Client: How does my starting nanobody sit on its target, the addiction module toxin RelE?

Target sequence: MRVEYDPDFLKQLKKLDVRIRNRFKKVIIIFSKDPNNSVLNNHKLKDEWVGYRSIDVTNDYRAIYEEVKVGNETFAYFSAFGTHEELYSSIN

Starting nanobody: QVQLQESGGGLVQAGGSLRLSCAASGNIRSIRTMGWYRQAPGKEREFVAAINIDGDADYADSVKGRFTISRDNAKNTVYLQMNSLKPEDTAVYYCASGPGRYWGQGTQVTVSS

Consultant: It has no reliably predicted placement. All structures and binding changes here are a model's predictions rather than observations. Numbering runs sequentially along each chain, not by an antibody scheme, and each mutant is built on and compared with the baseline, the best design so far.

Client: What does glycine 98 to glutamine do, in CDR3?

Consultant: It is expected to enhance affinity, and becomes the baseline. The nanobody now has a defined placement, with Gln98 against the target's Glu48 and Trp49. Replacing glycine may both steady the loop and supply a surface for those residues to meet.

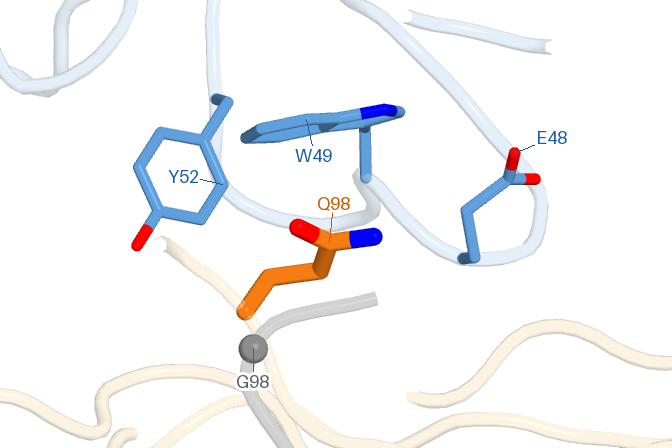
Glycine 98 to glutamine near target Glu48, Trp49 and Tyr52, with the old side chain gray, the new one orange and target residues blue. Throughout, dashed lines are the polar contacts of just the one model drawn; some don't hold up in repeat predictions, and the text doesn't count them.

Client: And glutamine 98 to methionine?

Consultant: That is computed to be strongly unfavorable. Glutamine lies against target Glu48 and Trp49, whereas methionine leaves the placement uncertain. Their lengths are similar, so the polar amide may matter.

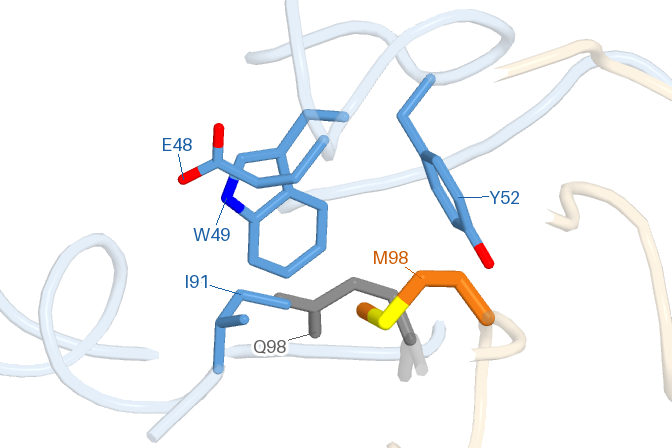
Glutamine 98 to methionine, with target Glu48, Trp49, Tyr52 and Ile91.

Client: What about proline 99 to valine, next door?

Consultant: It is expected to reduce affinity. Pro99 rests on target Ser79, and with valine no dependable pose emerges. Proline's ring restricts the backbone, which probably helps shape CDR3.

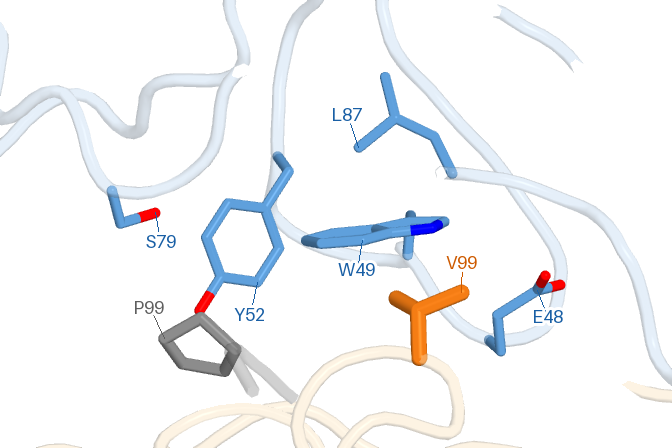
Proline 99 to valine, laid onto the earlier pose, with target Glu48, Trp49, Tyr52, Ser79 and Leu87.

Client: In CDR2, how about alanine 50 to lysine with isoleucine 51 to leucine?

Consultant: The pair is computed to be very unfavorable. Ala50 only grazes the target's Asp47, Glu48 and Val50, Ile51 grazes that same valine, and the mutant has no clear placement. Lysine might lack room despite the nearby acids, but neither mutation can be blamed individually.

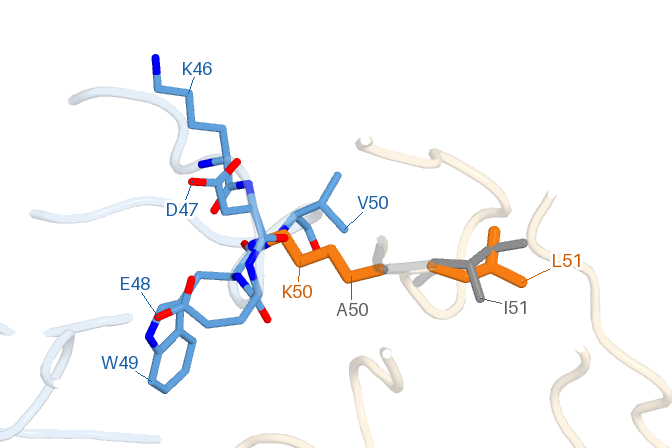
Alanine 50 to lysine and isoleucine 51 to leucine, laid onto the earlier pose, with target Lys46 through Val50.

Client: What happens with threonine 33 to alanine, in CDR1?

Consultant: Affinity is expected to fall. Thr33 hydrogen-bonds to the backbone of target Val50. Alanine has no hydroxyl to offer, which may be why the pose becomes doubtful.

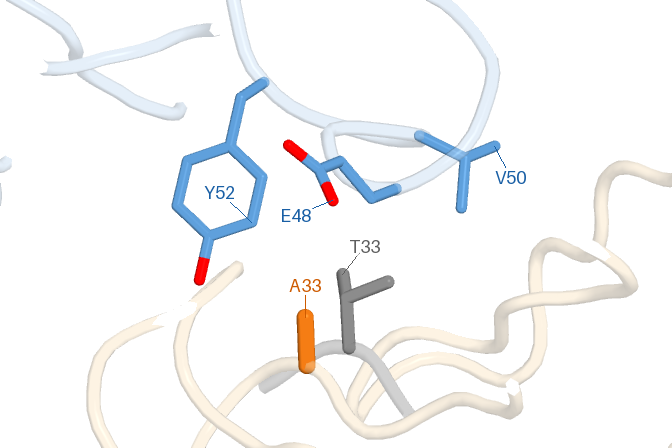
Threonine 33 to alanine, with target Glu48, Val50 and Tyr52.

Client: And its neighbor, arginine 32 to threonine?

Consultant: This is computed to be unfavorable. Arg32 lies against target Tyr52 and Glu66, forming a salt bridge with the glutamate. Threonine is short and neutral, and the model cannot place this mutant reliably.

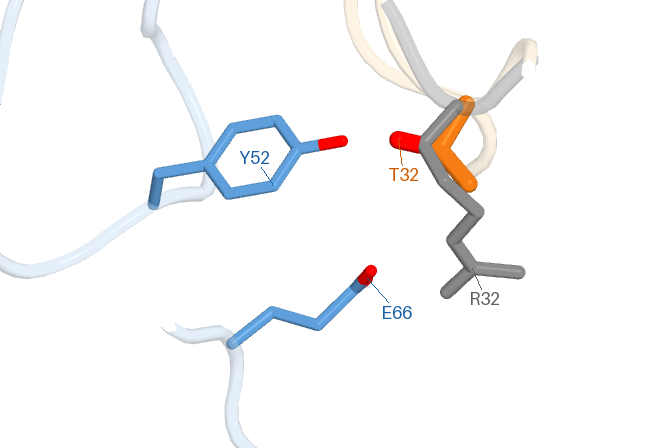
Arginine 32 to threonine, laid onto the earlier pose, with target Tyr52 and Glu66.

Client: How does glutamine 98 to isoleucine fare?

Consultant: It is expected to reduce affinity sharply. The defined pose, with glutamine beside target Glu48 and Trp49, is lost. As with methionine, a nonpolar side chain seems a poor match here, even next to a tryptophan.

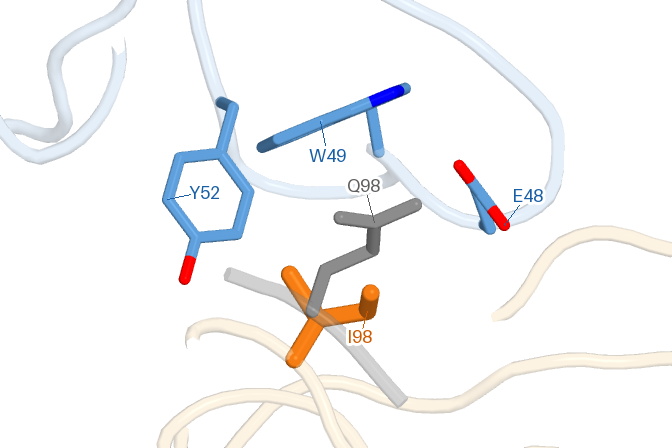
Glutamine 98 to isoleucine, with target Glu48, Trp49 and Tyr52.

Client: Suppose isoleucine 51 to phenylalanine accompanies glutamine 98 to methionine?

Consultant: Together they are computed to be strongly unfavorable. Ile51's light touch on target Val50 and Gln98's contact with target Glu48 and Trp49 give way to an unresolved placement. Methionine does this alone, so we learn only that phenylalanine fails to rescue it.

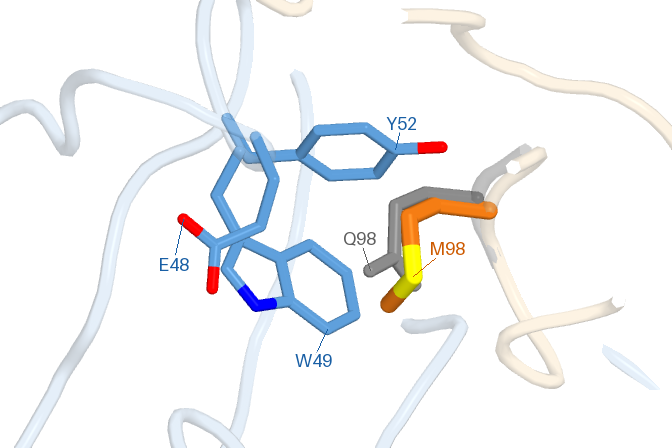
Glutamine 98 to methionine, laid onto the earlier pose, with target Glu48, Trp49 and Tyr52.

Client: What about serine 30 to arginine, in CDR1?

Consultant: It is expected to enhance affinity greatly, and joins Gln98 in the baseline. Serine has no consistent partner. Arginine forms salt bridges with target Asp6 and Asp8, leans on Asp8, and hydrogen-bonds to the backbone of target Ser79. Its reach and positive charge appear to suit this acidic patch, outweighing a lost salt bridge between nanobody Arg101 and target Glu48.

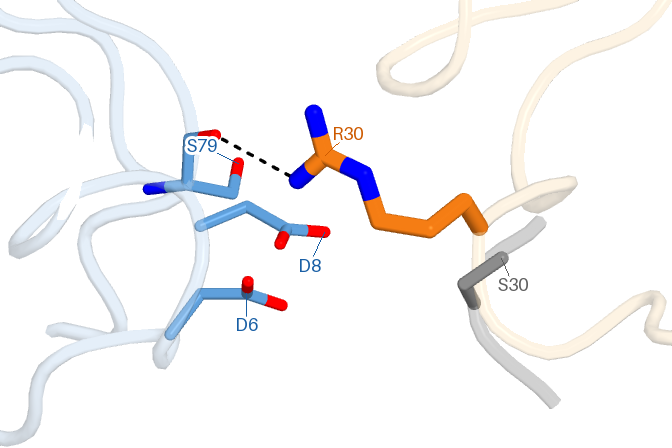
Serine 30 to arginine, with target Asp6, Asp8 and Ser79.

Client: On that baseline, what does arginine 32 to serine do?

Consultant: It is computed to be unfavorable. Serine touches target Tyr52 and hydrogen-bonds to target Glu66, but the salt bridge with Glu66 is gone, and nanobody Arg30 stops leaning on target Asp8. Taken with threonine, this suggests a small polar group cannot replace a long, charged one here.

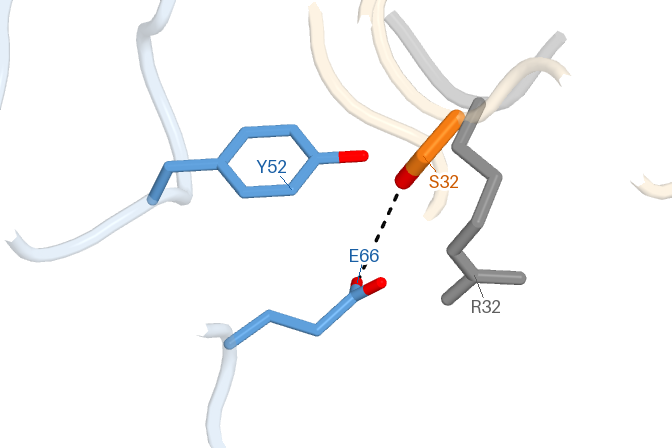
Arginine 32 to serine, with target Tyr52 and Glu66.

Client: And asparagine 52 to serine in CDR2, with glycine 100 to arginine in CDR3?

Consultant: The pair is expected to enhance affinity, and both enter the baseline. Asn52 meets target Val50 and Gly51, while serine keeps only Val50. Gly100 has no lasting contact, while arginine lies against target Asp8. Elsewhere, nanobody Ala50, Asp58 and Pro99 settle against target Glu48, Lys46 and Tyr52, respectively. Nanobody Arg30 no longer leans on target Asp8, nor Gln98 on target Glu48. More positive charge near the aspartate is plausibly helpful, but the credit cannot be divided.

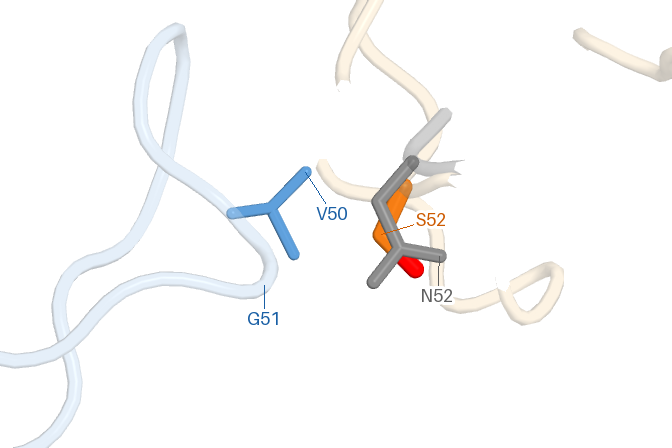
Asparagine 52 to serine, with target Val50 and Gly51.

Client: What of isoleucine 51 to tyrosine with arginine 100 to lysine?

Consultant: That combination is computed to be unfavorable. Tyrosine, like isoleucine, only brushes target Val50. Lysine keeps the charge but just skims target Asp8, where arginine sits snugly, and nanobody Asp54 comes close to the similarly charged target Glu66. Either change in contacts could contribute, and neither mutation is isolated.

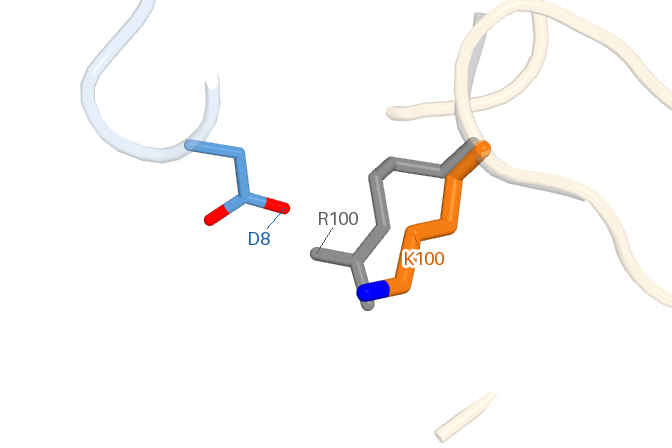
Arginine 100 to lysine, with target Asp8.

Client: How about proline 99 to alanine?

Consultant: A large drop in affinity is expected. Proline touches target Trp49, Tyr52 and Ser79, while alanine retains only Trp49, and the pose shifts. Nanobody Gln98 leaves target Trp49, Arg100 leaves target Asp8, and Arg101 loses its hydrogen bond to the target's Ser89 backbone. Arg100 finds target Ile91 and a salt bridge with target Glu48, and Thr33 meets target Tyr52, apparently without compensating. With valine, this suggests proline organizes the loop.

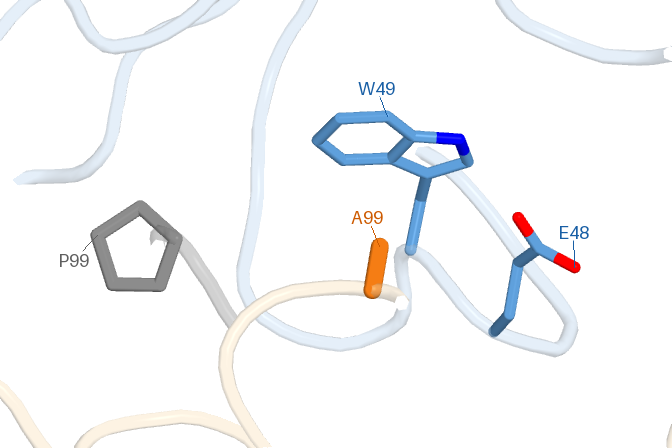
Proline 99 to alanine, with the old binder laid onto the new pose, beside target Glu48 and Trp49.

Client: And arginine 29 to tyrosine, in CDR1?

Consultant: It is computed to be about neutral, so the baseline stays. Arg29 has no regular partner, whereas tyrosine nestles against target Val68, Phe75 and Tyr77. The pose moves, bringing nanobody Arg32 to target Val68 and Thr33 to target Val50 and Tyr52. However, nanobody Gln98, Pro99 and Arg100 part from target Trp49, Ser79 and Asp8, respectively. The gains and losses seem to cancel.

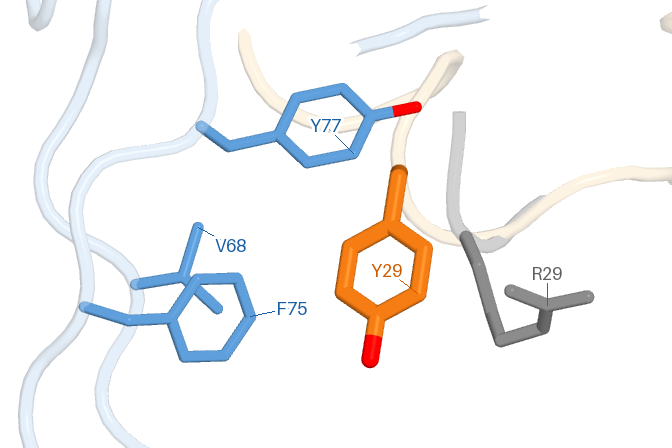
Arginine 29 to tyrosine, with the old binder laid onto the new pose, beside target Val68, Phe75 and Tyr77.

Client: What does arginine 101 to threonine do, in CDR3?

Consultant: It is expected to reduce affinity. Arginine hydrogen-bonds to the backbone of target Ser89, while threonine, probably too short, holds no contact. The pose shifts and those same CDR3 contacts are lost, although nanobody Thr33 gains target Tyr52, and framework Tyr37 and Arg45 gain target Ile91.

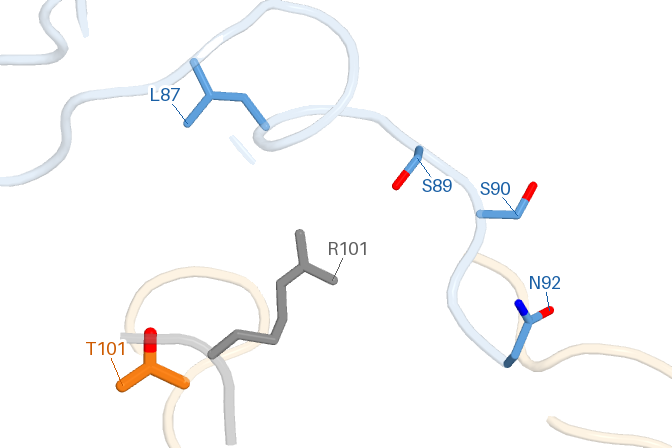
Arginine 101 to threonine, with target Leu87, Ser89, Ser90 and Asn92.

Client: What about aspartate 56 to histidine, in CDR2?

Consultant: Affinity is expected to stay about the same, and the mutation is not kept. Either residue only grazes target Val50, suggesting a peripheral position. Nanobody Trp103 stops resting on target Asn92, at no evident cost.

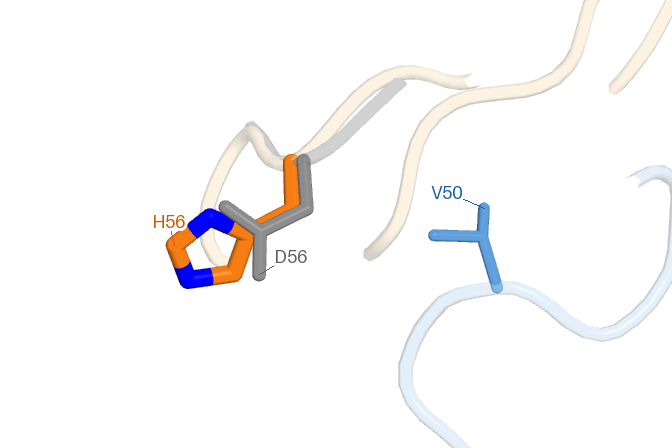
Aspartate 56 to histidine, with target Val50.

Client: And threonine 33 to leucine?

Consultant: It is computed to be unfavorable. Leucine touches target Glu48, Trp49, Val50 and Tyr52, but gives up the hydrogen bond to Val50's backbone. Nanobody Pro99 also slips off target Tyr52, and Trp103 off target Asn92. Since smaller alanine and larger leucine both fare worse, the hydroxyl probably matters more than added surface.

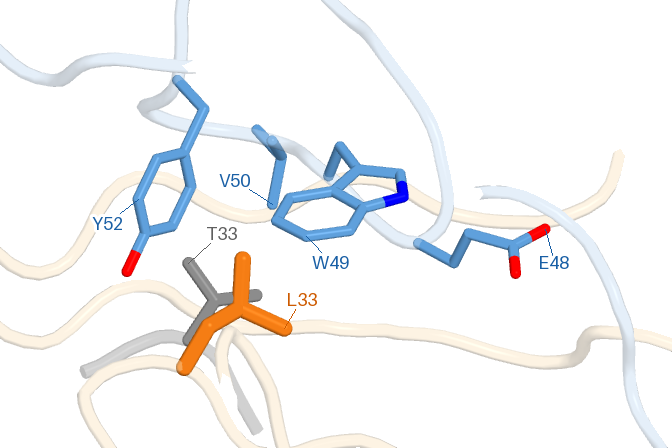
Threonine 33 to leucine, with target Glu48, Trp49, Val50 and Tyr52.

Client: Which design comes out best overall?

Consultant: The one combining serine 30 to arginine, asparagine 52 to serine, glycine 98 to glutamine and glycine 100 to arginine. It is expected to have far higher affinity than the start, with a confidently modelled interface.

Final nanobody: QVQLQESGGGLVQAGGSLRLSCAASGNIRRIRTMGWYRQAPGKEREFVAAISIDGDADYADSVKGRFTISRDNAKNTVYLQMNSLKPEDTAVYYCASQPRRYWGQGTQVTVSS

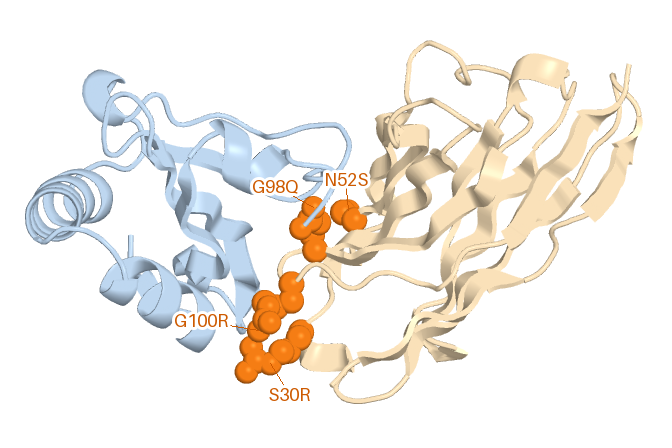
The whole final complex, with the target pale blue, the binder pale orange and side chains that differ from the start as orange spheres.

Client: So what does this target want from a binder?

Consultant: The predictions favor long, positive side chains facing its acids: nanobody Arg30 at target Asp6 and Asp8, Arg32 at target Glu66 and, less certainly, Arg100 at target Asp8. They favor hydrogen bonds to the target's backbone, from nanobody Thr33 to Val50 and from Arg101 to Ser89. In CDR3, they favor polar Gln98 beside target Trp49 and rigid Pro99 against target Trp49, Tyr52 and Ser79.

Around this core, nanobody Phe47, Ala50, Ser52 and Asp58 cover the target loop from Lys46 to Val50, while framework Tyr37, Arg45 and Trp103 hold the stretch around target Ser90 and Asn92.

The predictions argue against nonpolar replacements at nanobody positions 33 and 98, shortening Arg32 or Arg101, and replacing Pro99. Extra hydrophobic contact brings no predicted gain here when it displaces existing interactions.